Nanobody design against a bacterial HPr domain-containing protein

A methionine on a helix of the target, a bacterial HPr domain-containing protein, sits at the heart of this binding site. The binder, a 117-residue nanobody, gathers side chains from its framework and its variable loops (CDRs) around it.

Target sequence: MGAVSKDVTIVNKRGLHARASAKFVGTVAEMDGCRVTVTKDGTCAGGGSILGLMMLGAAKGDTVTLSCEGEAQEARLAELVELVETGFGEE

Starting nanobody: QLQLVESGGGLVQAGGSMRLSCAASGSISGYIVGWHRQAPGKQRELVAAIIDDIAGYDDSVKGRFTISRDNTKNTVYLQMNSLKVEDTAVYYCARIAIVDGKSHYYWGQGTQVTVSS

Predicted starting complex, target first:
Amino acid sequence: MGAVSKDVTIVNKRGLHARASAKFVGTVAEMDGCRVTVTKDGTCAGGGSILGLMMLGAAKGDTVTLSCEGEAQEARLAELVELVETGFGEE
Amino acid sequence: QLQLVESGGGLVQAGGSMRLSCAASGSISGYIVGWHRQAPGKQRELVAAIIDDIAGYDDSVKGRFTISRDNTKNTVYLQMNSLKVEDTAVYYCARIAIVDGKSHYYWGQGTQVTVSS
């Protein structure tokens, strides 16, 4: 069983700054048994690390790759894709 | 232009410890500085990051690695304990800057860490 992944474009004004990263990490925290990573421009960070996600520097208009491997990986990837595509609930 | 120089890498046996240093030519106060690593055939991955007194870690190194900083020396450290063969990689430090709404990294040249079994 291999990982599933999808490229998504950052749409919220502030990108993967502190609040957005915290919401992503909070979502990932409920995904036990699934390894989540976020990759931008050849650098990846674990989905459970707020500072790691912020360090990616993903801004509005940037594309990141979300990857999930493990339990319910397809459904969990879809949930994370939706979170990013809806701008983490931000403008 | 900001320069980052990593040091402290080398050969260490599994279970051992090693401390990496990242010396910056300018201030690191208020910036996110991260340690990343890249093993052969793998993508570069963030290991730990720090801003001021707040540190964060990838799950693969939590409890084993500690990131810290010394603003008077403009230096960030990565203390690596309980090293495993899978920790073998070139370790890079980076500082991020936001210019015109875009993120720019300042990368060091890297230091090799080899963990032998």

Numbering is sequential along each chain and follows no antibody scheme. The methionine is target M55, and binder I32, H36, L46, I96 and Y105 all start out against it. Binder A49 and I51 meet target L51, while binder R44 and L46 form main-chain hydrogen bonds with the target strand at C44.

All structures and binding outcomes here are computed predictions, not measurements. Each trial mutates the parent sequence, meaning the best binder so far.

Trial 1. A49->E/G56->N/G101->N alters CDR2 and CDR3. Binder A49 rests against target L51, G56 grazes target S49 and L51, and G101 just reaches target A59. Predicted affinity declines steeply from the parent sequence. The variant has no reliable pose. A charge beside the target leucine is a plausible cause, but the mutations are not tested separately.

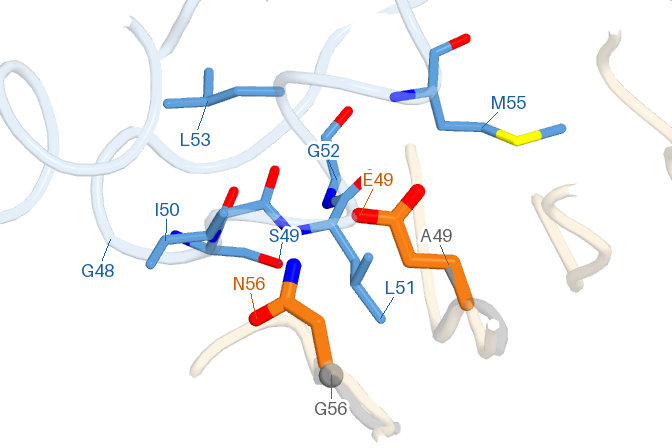
Binder G56->N and A49->E, laid onto the parent's pose near target S49, L51 and M55, with old side chains gray, new ones orange and target residues blue. The close-ups each come from a single predicted structure, whose polar contacts are dashed; some don't hold up in repeat predictions, and the text doesn't count them.

Trial 2. A94->F enlarges a CDR3 alanine in faint contact with target M55. The mutation is expected to weaken binding severely. No dependable pose emerges, perhaps because the ring crowds the space that the methionine occupies.

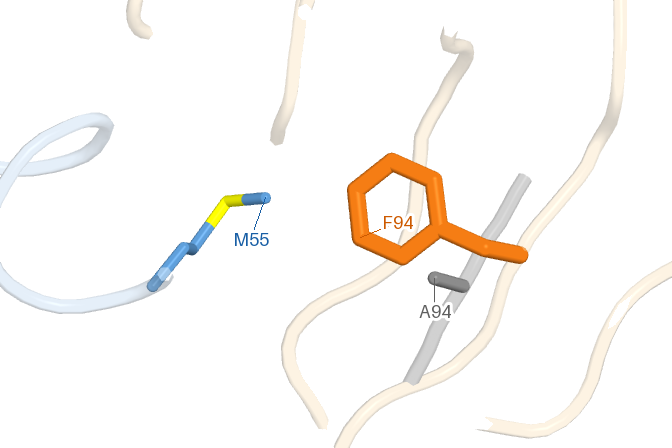
Binder A94->F with target M55.

Trial 3. G56->E/I96->L/G101->D replaces the CDR2 glycine grazing target S49 and L51, the CDR3 isoleucine against target M55, and the CDR3 glycine near target A59. Computed affinity turns out higher, and the variant becomes the parent sequence. Binder E56 hydrogen-bonds to target S49 and the backbone of target I50 and L51. Binder D101 forms a salt bridge with target R14, and L96 stays against target M55. Binder I32 gains contact with target L51, while H36 and L46 lose theirs with target M55. Glutamate probably suits the start of this helix, where backbone NH groups are free to bond, though no single mutation can be credited.

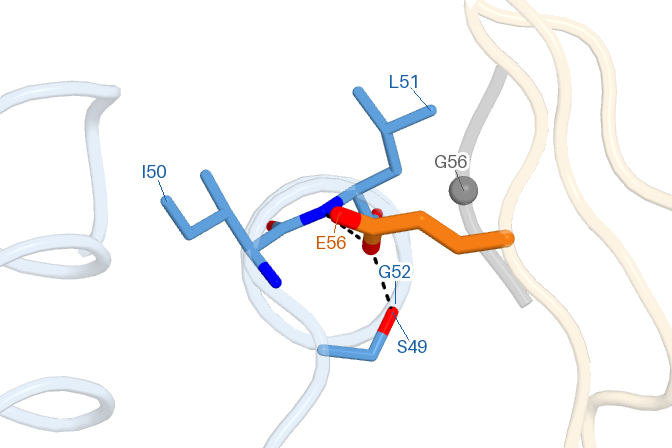
Binder G56->E with target S49, I50, L51 and G52.

Trial 4. S103->R lengthens a CDR3 serine that lies against target G57. In the model, the complex is stabilized, and the mutation joins the parent sequence. Binder R103 hydrogen-bonds to the backbone of target R14, G57 and A58 and lies along target G57 and A59. Binder E56 adds packing against target I50, and I32 leaves target L51. Arginine's reach and hydrogen-bond donors likely suit the carbonyls of these loops.

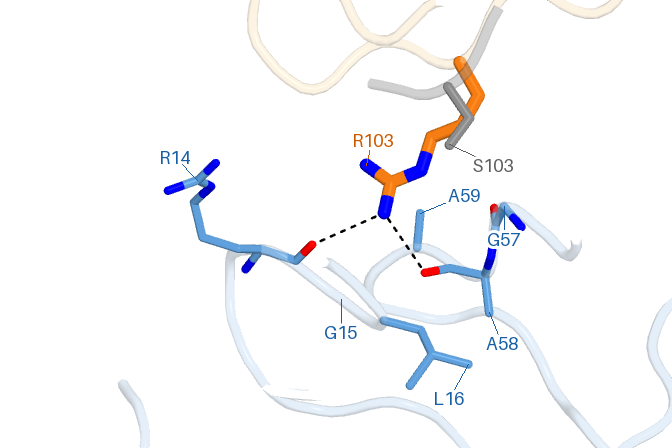
Binder S103->R with target R14, G57, A58 and A59.

Trial 5. I54->L reshapes a CDR2 side chain that brushes target L51. The prediction flags little or no change in affinity, so the parent sequence stands. Binder L54 sits more fully against that leucine, but the added contact apparently contributes little.

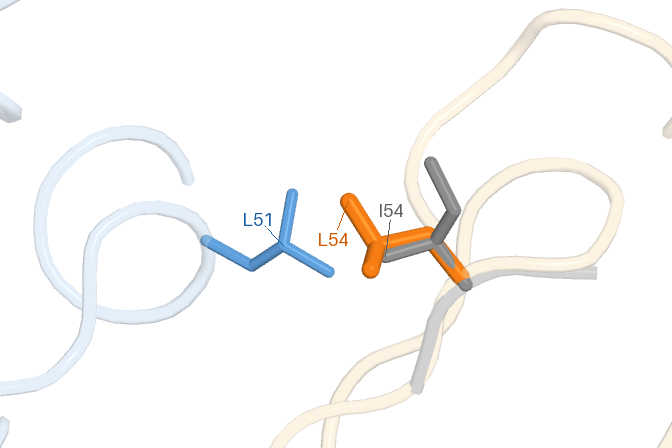
Binder I54->L with target L51.

Trial 6. D58->I removes the charge from a CDR2 residue that just reaches target G46. The predicted strength of binding shrinks, and the mutation is dropped. Binder I58 finds no lasting partner, and E56 loses its packing against target I50. The aspartate may help position this stretch of CDR2.

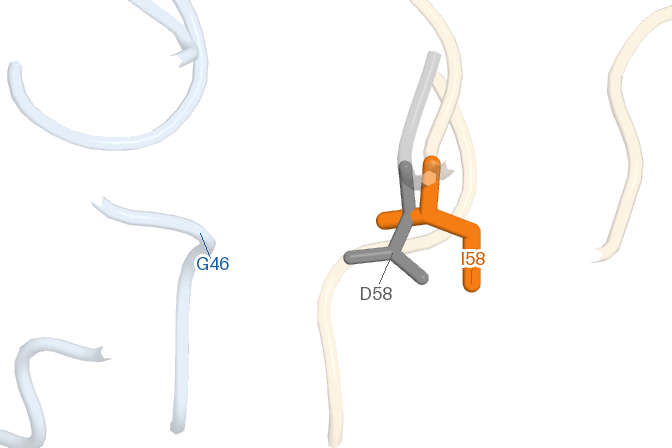
Binder D58->I with target G46.

Trial 7. R103->Y replaces the CDR3 arginine bonded to the backbone of target R14, G57 and A58. Modeled affinity declines from the parent sequence. Binder Y103 lies along target G57, A58 and A59 but keeps only the hydrogen bond to target R14, while binder Y105 gains contact with target L56. The extra packing seems not to repay the lost bonds.

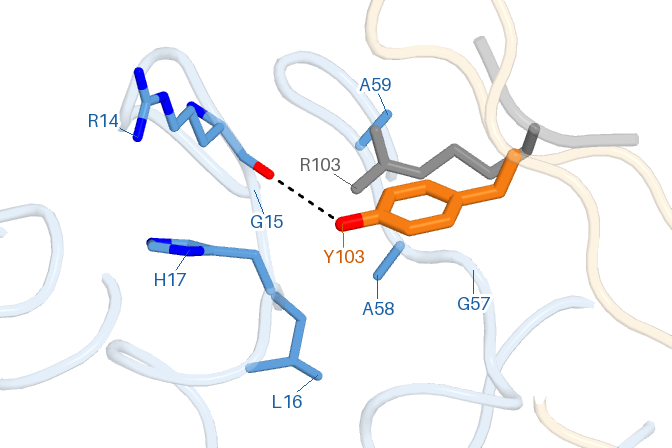
Binder R103->Y with target R14, G57, A58 and A59.

Trial 8. A94->V puts a branched side chain at the CDR3 position that skims target M55. This is expected to weaken binding. Binder V94 now presses on the methionine and I32 reaches target L51, but R103 loses its bonds to target G57 and A58 and its contact with target A59. Together with trial 2, this suggests that bulk here disturbs the seating of CDR3.

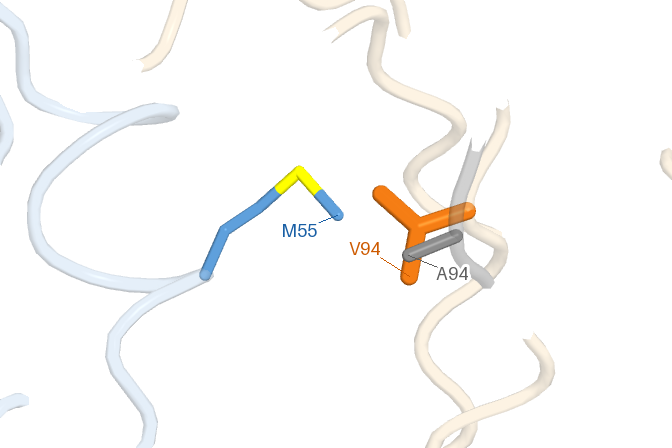
Binder A94->V with target M55.

Trial 9. K102->R exchanges basic residues at a CDR3 position with no persistent target contact. Predicted affinity turns out essentially unchanged, and the parent sequence keeps its lysine. The arginine also finds no regular partner, which probably explains the result.

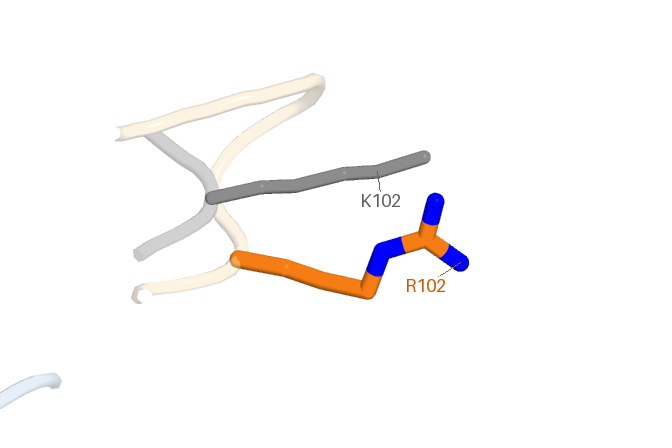
Binder K102->R, with no target residue close enough to draw.

Trial 10. I51->L moves the branch point of the binder's CDR2 residue that rests on target L51. The modeled complex is stabilized, and this variant becomes the parent sequence. The new leucine touches the same target residue. A closer fit is possible, but the contacts alone do not explain the gain.

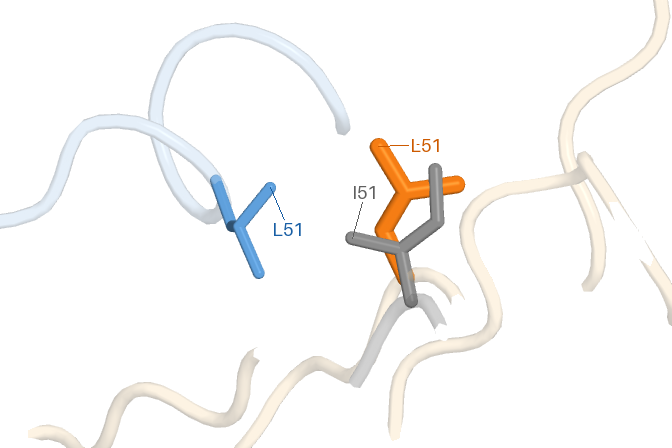
Binder I51->L with target L51.

Trial 11. I50->Y/L51->V/R103->H spans CDR2 and CDR3. Binder I50 grazes target L51, binder L51 rests on it, and R103 bonds to the backbone of target R14 and G57. The prediction flags a large loss of affinity. Binder Y50 and V51 keep much the same contacts, while H103 lies along target G57, A58 and A59 and loses the bond to target R14. That loss may contribute, though the CDR2 mutations could matter as well.

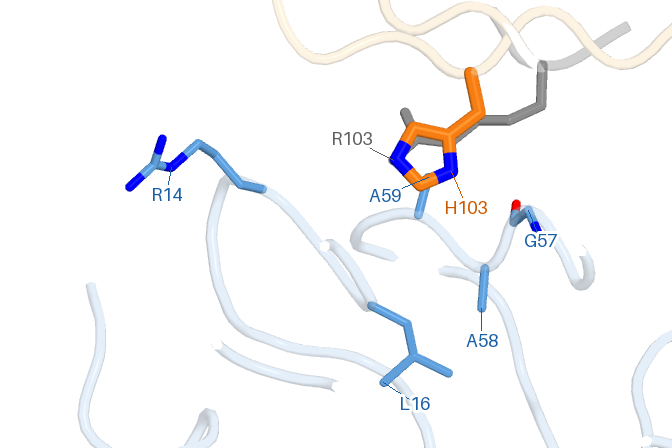
Binder R103->H with target R14, G57, A58 and A59.

Trial 12. G34->N/I50->K/I54->M changes a CDR1 glycine that skims target M55 and two CDR2 isoleucines that brush target L51. The computed strength of binding shrinks sharply. There is no trustworthy pose from which to read contacts. Polar groups beside this hydrophobic patch, or crowding at binder position 34, could be responsible.

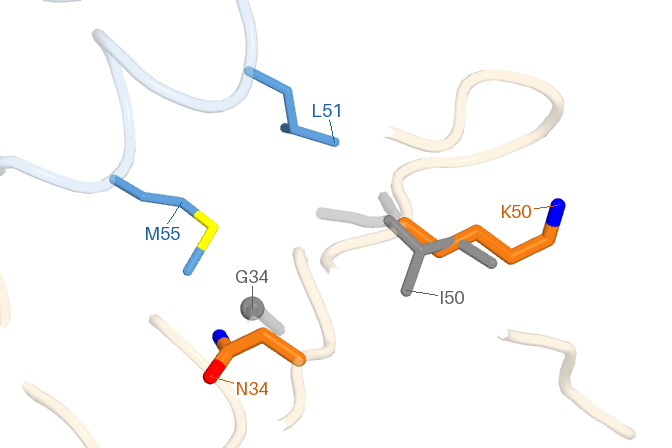
Binder G34->N and I50->K with target L51 and M55.

Trial 13. G34->I/R95->W/Y105->V alters the surroundings of target M55. Binder G34 in CDR1 and R95 in CDR3 touch it lightly, while Y105 in CDR3 lies against it and bonds to the backbone of target M55, L56 and G57. Predicted affinity falls far below that of the parent sequence. The binder cannot be placed with confidence. Valine lacks tyrosine's hydroxyl and the other mutations add bulk, but these effects cannot be separated here.

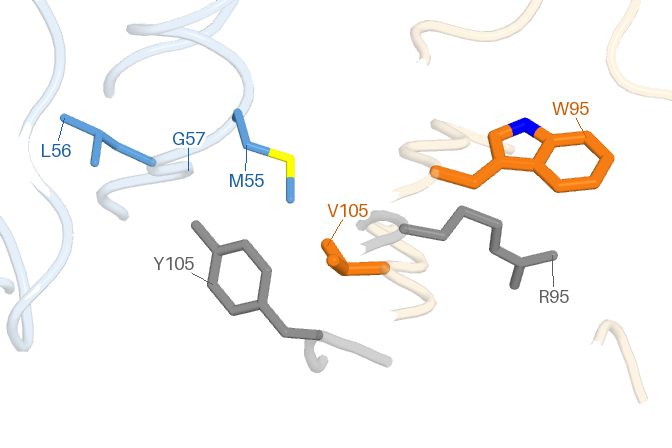
Binder Y105->V and R95->W with target M55, L56 and G57.

Trial 14. I32->V/I54->F/L96->F changes a hydrophobic residue in each CDR. Binder I32 contacts target M54 and M55, I54 brushes target L51, and L96 rests on target M55. The combination is expected to weaken binding. Binder V32 trades target M54 for target L51, which F54 also meets. Binder F96 spreads over target M54, M55 and G57, and Y105 adds packing against target G57. Fit may matter more here than the extent of contact.

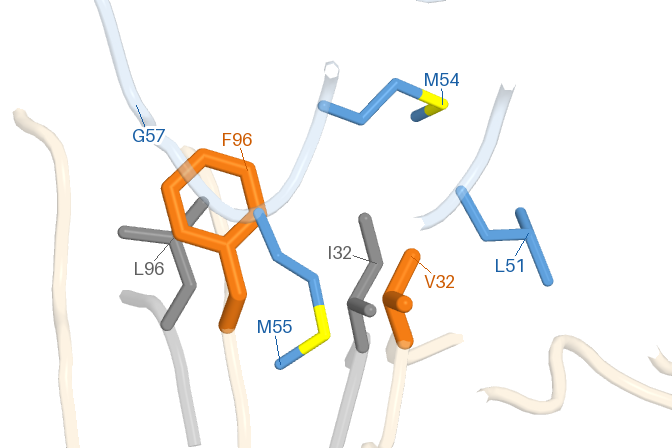
Binder I32->V and L96->F with target L51, M54, M55 and G57.

Trial 15. I32->T/I50->V/R103->Q replaces the CDR1 isoleucine against target M54 and M55, the CDR2 isoleucine grazing target L51, and the CDR3 arginine bonded to the backbone of target R14 and G57. Modeled affinity turns out much lower. Binder T32 loses target M54, V50 still grazes target L51, and Q103 gives up the bond to target G57 and the contact with target A59. The losses in CDR1 and CDR3 plausibly add up.

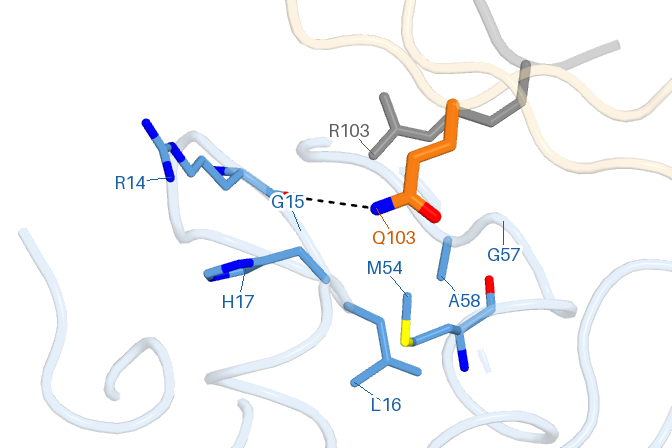
Binder R103->Q with target R14, G57 and A58.

Trial 16. I32->V, now alone, shortens the CDR1 side chain spanning target M54 and M55. In the model, the complex is destabilized. Binder V32 reaches only target M55, where binder L46 gains contact and H36 loses it. Every shorter residue tried at position 32 loses target M54, which suggests that isoleucine's reach matters.

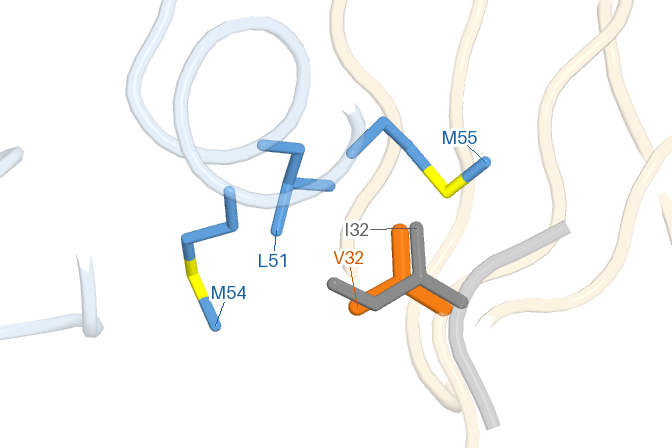
Binder I32->V with target L51, M54 and M55.

Trial 17. K102->R recurs in a parent sequence that now carries binder L51, with the CDR3 lysine still lacking a stable target contact. The prediction flags no appreciable effect on affinity, and the mutation is not kept. Binder R102 again makes no lasting contact, consistent with a position outside the interface.

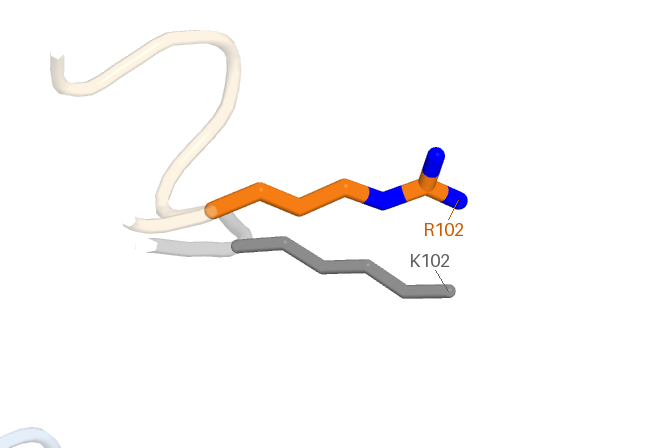
Binder K102->R, with no target residue near enough to show.

Trial 18. Y105->L replaces the CDR3 tyrosine that lies on target M55 and bonds to the backbone of target M55, L56 and G57. The predicted strength of binding persists at about the same level, and the parent sequence stands. Binder L105 loses those bonds and only skims target M55. Binder H36 also leaves that methionine, while I32 gains target L51. The contacts do not explain why these losses cost so little.

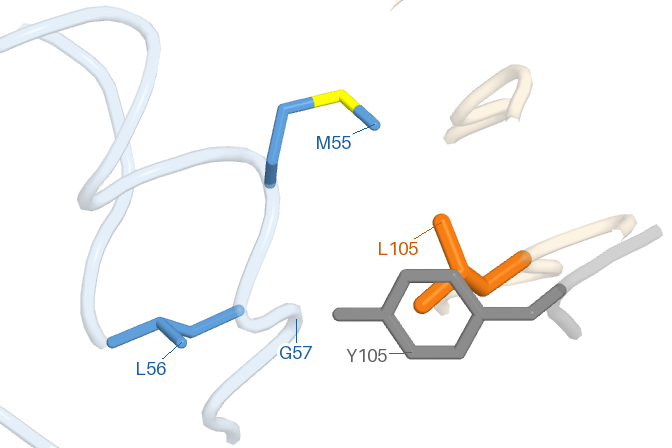
Binder Y105->L with target M55, L56 and G57.

The best design overall comes from trial 10 and carries I51->L/G56->E/I96->L/G101->D/S103->R. It is predicted to bind far better than the starting nanobody, with a confidently modeled interface.

Final nanobody: QLQLVESGGGLVQAGGSMRLSCAASGSISGYIVGWHRQAPGKQRELVAAILDDIAEYDDSVKGRFTISRDNTKNTVYLQMNSLKVEDTAVYYCARLAIVDDKRHYYWGQGTQVTVSS

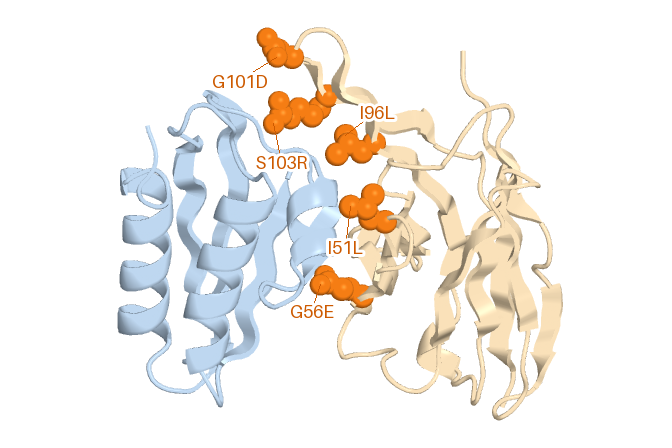
The final complex, with the target pale blue, the binder pale orange and the side chains that differ from the start as orange spheres.

The predictions favor a closely fitted hydrophobic surface over the target helix: binder A49 and a leucine at 51 against target L51, an isoleucine at 32 spanning target M54 and M55, and H36, L96 and Y105 around target M55. Polar contacts flank this patch. The favored design has a glutamate at binder position 56 for target S49 and the start of the helix, and an arginine at 103 for the backbone of target R14 and G57. Framework R44 and L46 pair with the target strand at C44. Binder E56, L96 and D101 are supported only as a group, and the D101 salt bridge is not among the final contacts.

The predictions tolerate leucine at binder position 54 or 105 and arginine at 102, without gain. They disfavor enlarging binder A94, shortening I32, replacing R103 or putting isoleucine in place of D58. Combinations that add a side chain at binder G34 or a charge at A49 or I50 also fare poorly, so the safer choice is to keep 34 small and 49 and 50 nonpolar.